# Substitutions in a nanobody against a bacterial thioredoxin domain-containing protein

The surface this nanobody covers is a stretch of β-strand and its neighbouring loops on a bacterial thioredoxin domain-containing protein. It offers aromatic rings for packing and backbone groups for hydrogen bonding. All structures and binding outcomes described here are computed, not measured.

Target sequence: MNPVHTESNSMHLRNKFSLMLFYRDDNRESQAMRIVINEAVQQFELQKIISIEEVEFDRENELCLRYKIYGFPTLLVFVNQELVEKYYGQIQKNDIEKILHELIHN

Starting nanobody: QVQLVESGGGLVQAGGSLRLSCAASGSTSSIFGMGWYRQAPGKERELVAAINWYDGSTYYADSVKGRFTISRDNAKNTVYLQMNSLKPEDTAVYYCAAALLGSSSEYWGQGTQVTVSS

The predicted pose of the binder on its target:
């Protein structure tokens, strides 16, 4: 498998750390955050230890109810398939970098 | 800090309607979204409806789709829940919640009782 492309299967089952981003295709904040997250994972060379799953807000009502989602973007952070953090709305690149750093070093 | 005050609860016959209101005060510029939860006796609190504060997009629990409508008035920092075709199983304490931008923190109101008699 060449890791250049995002895999379509459930990535969180293969990795200790997972990110889930609730998004909408027509939302600029969602798109900006998708880009920043993927760039940060690549920059820190975390592609093999962090899974990223992108969930379209309007299509995944059960997940929105389960994780109490108030809109998009919303970022969920999982360790060993357990939700440990949730961030409402767009957060900046520096915040994402801090989250990733704390996740893998704590 | 955000404070939330619910109103509009009460007793209503099955098939009837109620409109709940939730006014937010304090540091309201950070509101990302608001929602309504309900908790029946002996059950866990469940999300009923949510609305994004900026674009007004909404979603609903399956049990209330087509009967309940969430709406907002950003100028008044207020969210509403229009509840139509009420059923006895809608009986619960209804709580307003606000989610704040950039944070996992939520703020909660004190709740308002809705009782639907058969």
């Amino acid at each position: 498998m060449n890791p250049v492309h995002t895999e379509s299967n459930s990535m969180h089952l293969r990795n200790k750390f997972s990110l889930m981003l609730f998004y909408r295709d027509d939302n600029r904040e969602s798109q900006a955050m998708r880009i920043v997250i993927n760039e940060a994972v690549q920059q820190f060379e975390l592609q093999k230890i962090i899974s990223i799953e992108e969930v379209e807000f309007d299509r995944e009502n059960e997940l929105c109810l389960r994780y109490k989602i108030y809109g998009f973007p919303t970022l969920l952070v999982f360790v060993n398939q357990e939700l440990v953090e949730k961030y409402y709305g767009q957060i900046q690149k520096n915040d994402i970098e801090k989250i990733l750093h704390e996740l893998i070093h704590n | 800090q955000v404070q939330l005050v619910e109103s509009g609860g009460g007793l209503v016959q099955a098939g009837g309607s109620l409109r709940l209101s939730c006014a937010a005060s304090g540091s309201t510029s950070s509101i990302f979204g608001m929602g309504w939860y309900r908790q029946a006796p002996g059950k866990e609190r469940e999300l009923v409806a949510a609305i994004n504060w900026y674009d007004g997009s909404t979603y609903y629990a399956d049990s209330v789709k087509g009967r309940f409508t969430i709406s907002r008035d950003n100028a008044k920092n207020t969210v509403y829940l229009q509840m139509n075709s009420l059923k006895p199983e809608d009986t619960a304490v209804y709580y307003c919640a606000a989610a704040l931008l950039g944070s996992s923190s939520e703020y909660w109101g004190q709740g308002t009782q809705v009782t639907v008699s058969s």

Residues are numbered sequentially along each chain, without an antibody numbering scheme. The starting binder uses all three complementarity-determining regions (CDRs) and part of its framework. Its Phe32 rests on target Tyr70, Gly71, Phe72, Tyr88 and Gly89, while its Gly102 and Ser103 form backbone hydrogen bonds with target Tyr88. Each mutant is made from the best design so far.

## Tyr59Ile and Leu101Trp

The binder with Tyr59Ile and Leu101Trp is predicted to bind more strongly than the starting design. In CDR2, Ile59 keeps the tyrosine's packing on target Phe57, Cys64 and Leu65, but loses contact with Ile69 and the hydrogen bonds to the backbone of Cys64 and Ile69. In CDR3, where leucine only grazed the target, the broad ring of Trp101 lies against target Glu29, Gly89 and Gln90. The added packing plausibly outweighs the lost bonds, although neither substitution is tested alone. Both are carried forward.

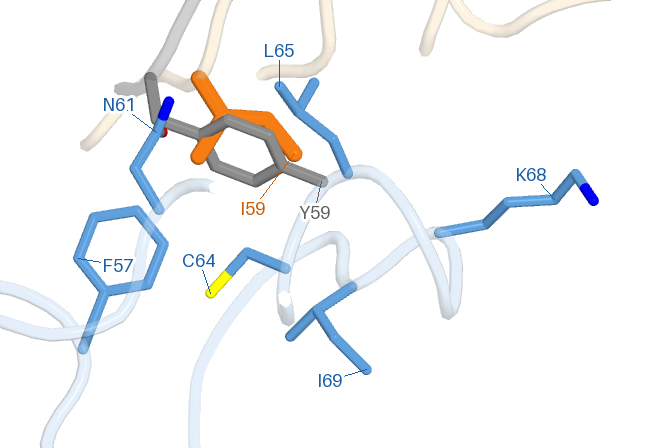
Tyr59Ile near target Phe57, Cys64, Leu65 and Ile69, with the old side chain gray, the new one orange and target residues blue. In every panel, a dashed line is a polar contact in that particular model; some don't hold up in repeat predictions, and the text doesn't count them.

## Thr28Ile and Leu100Gln

In terms of predicted binding, Thr28Ile with Leu100Gln improves on the best design so far. Position 28 in CDR1 makes no lasting target contact with either side chain, and position 100 in CDR3 only brushes target Tyr88. Binder Glu106 even loses a salt bridge to target Lys86. The contacts do not explain the gain. Both substitutions are kept.

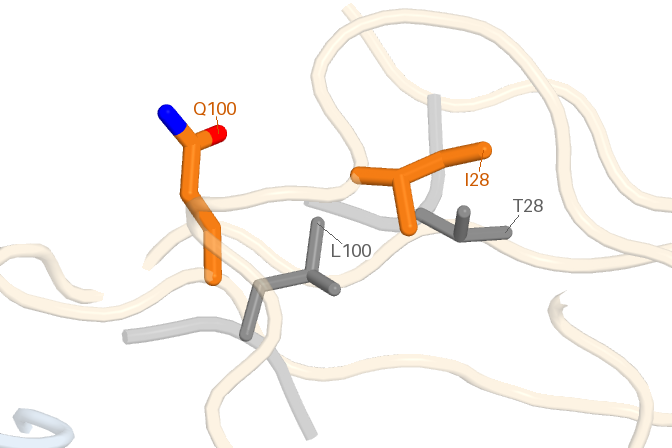
Leu100Gln and Thr28Ile, with no target residue close enough to be drawn.

## Gly33Glu

Gly33Glu against the best design so far is a tie in predicted binding. This CDR1 glycine hardly touches target Tyr70, and glutamate only skims Tyr70 and Gly71, while binder Phe32 and Ala50 stop packing on Tyr70. The new charge finds no partner, and Gly33 stays.

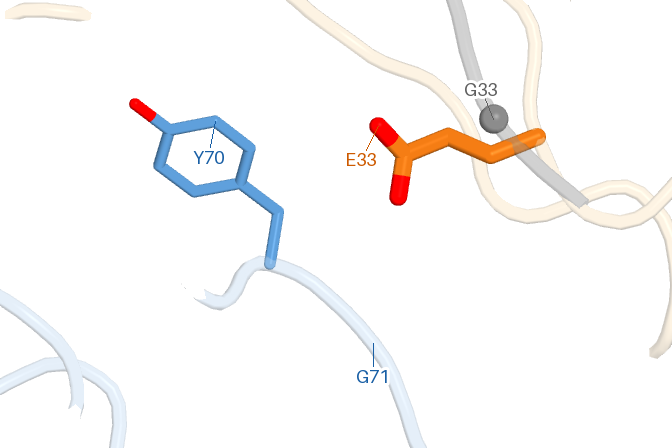
Gly33Glu beside target Tyr70 and Gly71.

## Asp55Ala and Ser104Asp

Together, Asp55Ala and Ser104Asp are predicted to reduce affinity. Position 55 in CDR2 lies at the fringe of target Phe72 before and after. In CDR3, Ser104 hydrogen-bonds to target Glu85 and packs on it and Tyr87. Aspartate instead packs on target Lys86 and bonds to its backbone, but brings a negative charge close to Glu85. Trading a hydrogen bond for repulsion is a likely cost, and binder Trp101 also loses its packing on target Glu29 and Gln90. The pair is dropped.

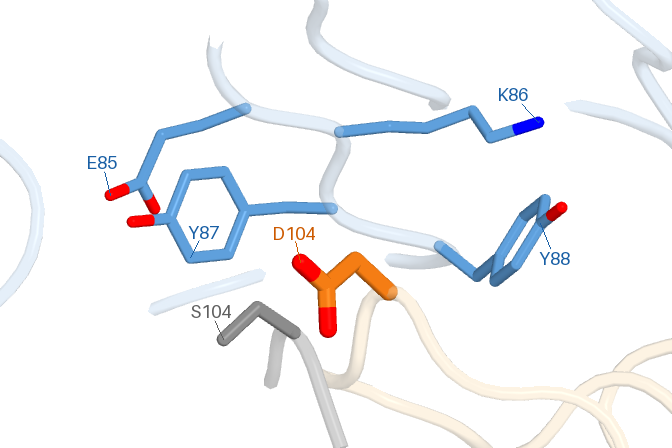
Ser104Asp beside target Glu85, Lys86, Tyr87 and Tyr88.

## Phe32Tyr and Ser103His

The mutant with Phe32Tyr and Ser103His is predicted to bind far more weakly than the best design so far. Tyr32 keeps the phenylalanine's packing and adds hydrogen bonds to the backbone of target Phe72 and Pro73. His103 packs on target Tyr87 but loses the backbone bond to Tyr88, and neighbouring binder Ser104 stops packing on target Glu85 and Tyr87. A disturbed CDR3 may be the cause, though the tyrosine could share the blame. Neither is kept.

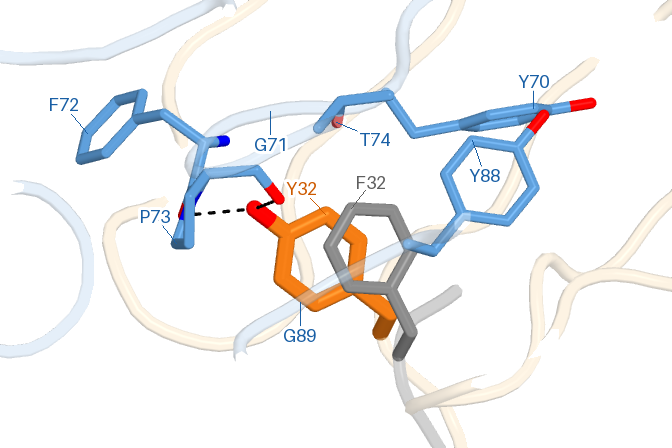
Phe32Tyr among target Tyr70, Gly71, Phe72, Pro73, Tyr88 and Gly89.

## Ala99Trp and Ser104Pro

For predicted binding, Ala99Trp with Ser104Pro is a long step backward, and the complex cannot be modelled with confidence. Ala99 in CDR3 sits against target Tyr88, where tryptophan may not fit. Proline restricts the backbone and removes the hydroxyl that Ser104 offers to target Glu85. Either could be responsible, and both are discarded.

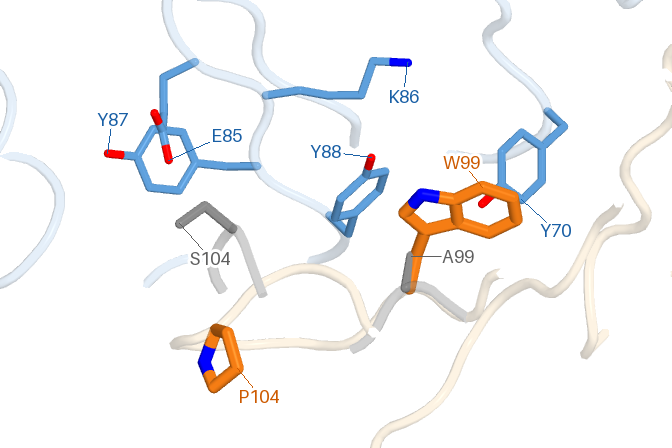
Ser104Pro and Ala99Trp laid onto the earlier design's pose, near target Tyr70, Glu85, Tyr87 and Tyr88.

## Ser57Leu and Gly102Thr

Between Ser57Leu with Gly102Thr and the best design so far, the predicted advantage goes to the existing design. Leu57 in CDR2 reaches target Arg24, Phe57 and Phe72, where serine had no stable contact. Thr102 keeps its backbone bond to target Tyr88 and adds packing on Ile91. However, binder Ser103 loses its own bond to Tyr88, and Trp101 leaves target Glu29 and Gln90. A branched residue replacing glycine may shift CDR3 at a cost that the new contacts do not repay. The pair is set aside.

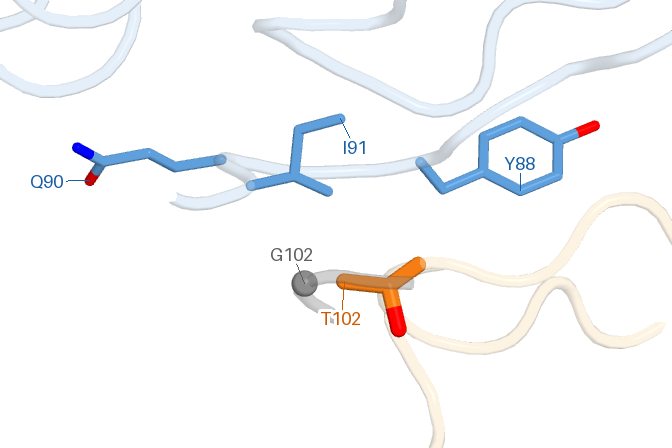
Gly102Thr beside target Tyr88, Gln90 and Ile91.

## Ser104Ile

Ser104Ile is predicted to reduce affinity sharply, leaving no reliable binding pose. Isoleucine is bulkier than serine and cannot donate a side-chain hydrogen bond to target Glu85. Taken with the aspartate and proline mutants, this suggests that the position suits a small, uncharged donor. Ser104 stays.

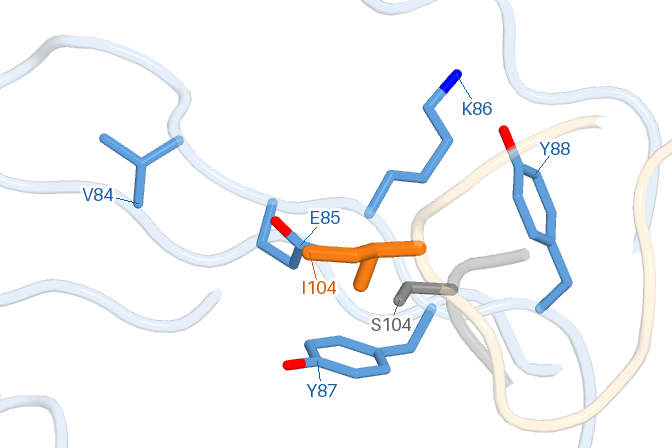
Ser104Ile laid onto the earlier design's pose, near target Glu85, Lys86 and Tyr87.

## Ala50Lys

The binder with Ala50Lys is expected to bind far more weakly than the best design so far, and its placement on the target is uncertain. Ala50 in CDR2 packs on target Tyr70. Lysine would probably put a partly buried positive charge there, not far from target Lys68. It is not adopted.

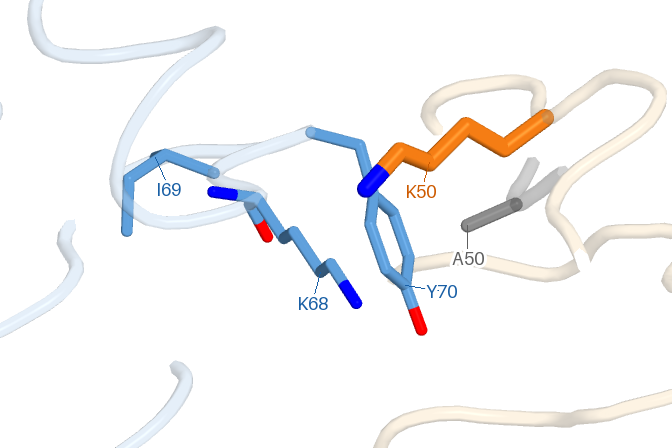
Ala50Lys near target Lys68, Ile69 and Tyr70.

## Ser103Asn

In predicted binding, Ser103Asn is a step backward from the best design so far. The backbone hydrogen bond to target Tyr88 disappears, and asparagine makes only glancing contact with target Lys86, Tyr87 and Tyr88. As with histidine, a larger side chain seems to pull the backbone away from its partner. Ser103 is retained.

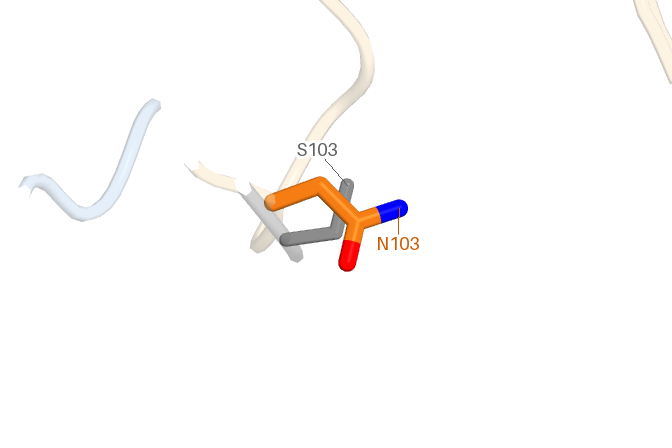
Ser103Asn with the old binder laid onto the new pose and no target residue close enough to be drawn.

## Ala50Trp

Set against the best design so far, Ala50Trp has the predicted advantage. Like alanine, tryptophan packs on target Tyr70, but it offers a broad aromatic face in place of a methyl group. Binder Phe32 gives up its own contact with that ring. Since tryptophan is accommodated, the trouble with lysine was probably charge rather than size. Trp50 is carried forward.

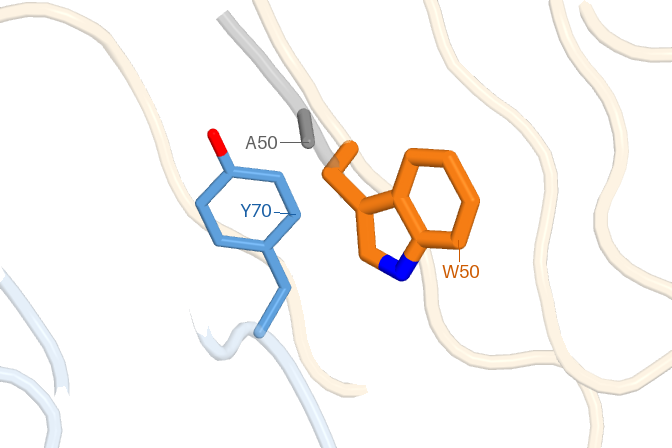
Ala50Trp against target Tyr70.

## Phe32Ser and Ser103Val

Phe32Ser with Ser103Val is predicted to lower affinity greatly, and no dependable pose emerges. Serine removes the ring that covers target Gly71, Phe72, Tyr88 and Gly89. Valine puts a branched side chain where the binder backbone bonds to target Tyr88. Their effects cannot be separated, and neither is kept.

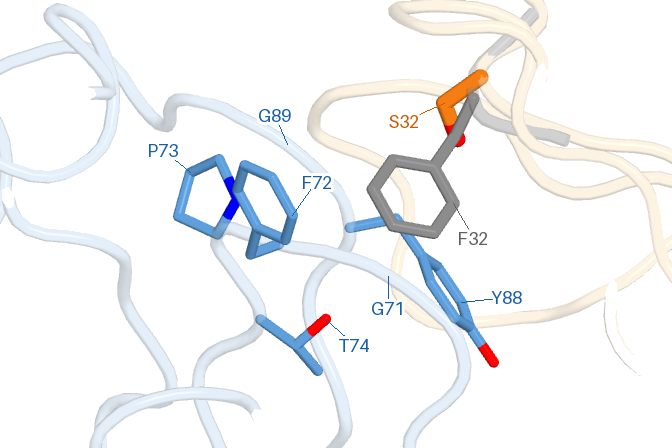
Phe32Ser laid onto the earlier design's pose, near target Gly71, Phe72, Tyr88 and Gly89.

## Phe32Val and Glu106Tyr

The mutant with Phe32Val and Glu106Tyr is predicted to be a much weaker binder, again without a trustworthy pose. Valine is hydrophobic but probably too short to span the patch under Phe32. In CDR3, tyrosine replaces a glutamate that both packs on and hydrogen-bonds to target Tyr88. Either loss could matter, and both substitutions are dropped.

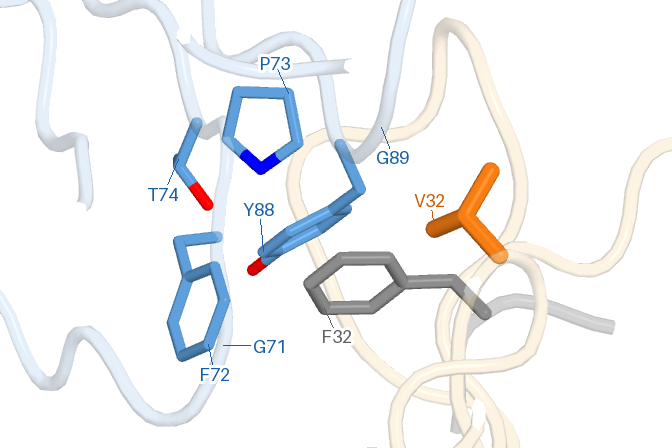
Phe32Val near target Gly71, Phe72, Tyr88 and Gly89.

## Ala99Ile and Trp101Pro

In terms of predicted binding, Ala99Ile with Trp101Pro falls far behind the best design so far. Ile99 still packs on target Tyr88, but Pro101 merely grazes that residue and gives up the tryptophan's contacts with target Glu29, Gly89 and Gln90. Binder Ser103 trades its backbone bond to Tyr88 for a bond to target Glu85, which Ser104 loses. This suggests that CDR3 has slipped along the strand. The pair is discarded.

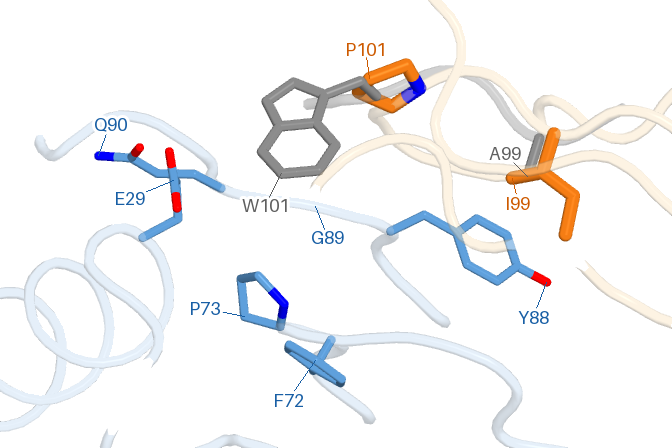
Trp101Pro and Ala99Ile near target Glu29, Tyr88, Gly89 and Gln90.

## Trp101Pro and Ser103His

Comparing Trp101Pro and Ser103His with the best design so far, the prediction favors the existing design by a wide margin. Pro101 again loses the tryptophan's packing. His103 packs on target Glu85 and Tyr87 and takes over the Glu85 hydrogen bond from binder Ser104, but lacks the backbone bond to target Tyr88. Both proline mutants thus rearrange CDR3 similarly, although neither isolates the proline. These substitutions are not kept.

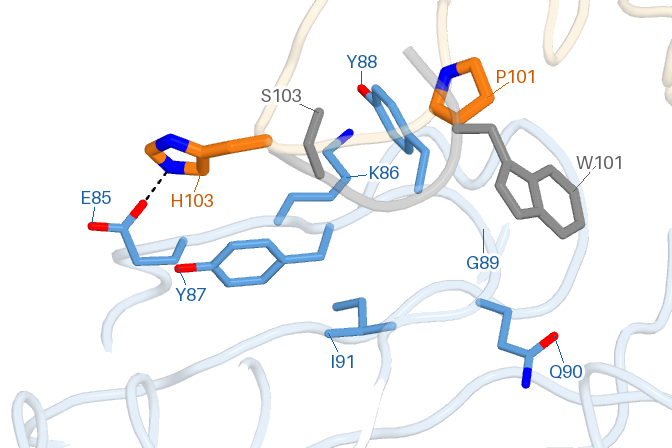
Ser103His and Trp101Pro along target Glu85, Tyr87, Tyr88, Gly89 and Gln90.

## Gly102Arg

Gly102Arg is predicted to reduce affinity severely, with no convincing model of the complex. Gly102 bonds through its backbone to target Tyr88, and arginine may crowd this close approach or disfavor the loop shape it needs. The threonine mutant is consistent with that reading. Gly102 stays.

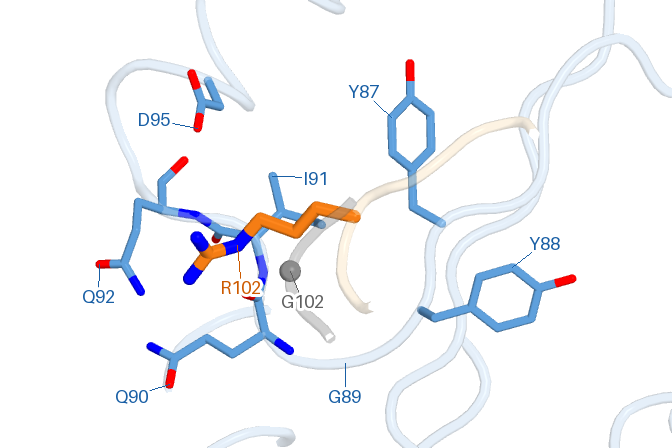
Gly102Arg laid onto the earlier design's pose, near target Tyr88, Gln90, Ile91 and Asp95.

## The resulting design

The best design overall carries Thr28Ile, Ala50Trp, Tyr59Ile, Leu100Gln and Leu101Trp. It is predicted to bind far better than the starting nanobody, with a confidently modelled interface.

Final nanobody: QVQLVESGGGLVQAGGSLRLSCAASGSISSIFGMGWYRQAPGKERELVAWINWYDGSTIYADSVKGRFTISRDNAKNTVYLQMNSLKPEDTAVYYCAAAQWGSSSEYWGQGTQVTVSS

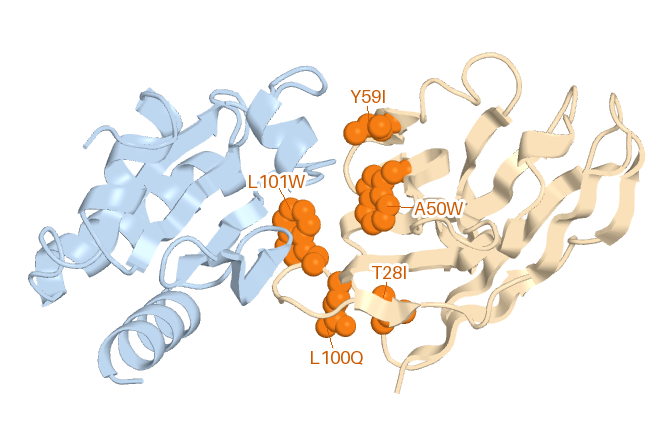
The final complex, with the target pale blue, the binder pale orange and the side chains that differ from the start as orange spheres.

## What this target wants from a binder

Along the target strand, the predictions favor small CDR3 residues that let the backbone approach closely. Binder Gly102 and Ser103 bond to the backbone of target Tyr88, and Ser104 donates a hydrogen bond to target Glu85. Binder Ala99 and Glu106 also pack on Tyr88, with the glutamate adding a hydrogen bond.

Beside the strand, the predictions favor aromatic side chains. Binder Trp50 packs on target Tyr70, assisted by Leu47, Ile59 and a hydrogen bond from Asn52 to the Tyr70 backbone. Binder Phe32 covers target Gly71, Phe72, Tyr88 and Gly89, and Trp101 covers Glu29, Gly89 and Gln90, though the evidence for these two comes only from paired substitutions.

The predictions argue against larger side chains at binder positions 102 to 104 and against lysine at 50. Less certainly, they also disfavor a negative charge facing target Glu85, proline at binder positions 101 or 104, and small residues at 32. In these models, new side-chain contacts do not make up for losing a backbone bond to target Tyr88.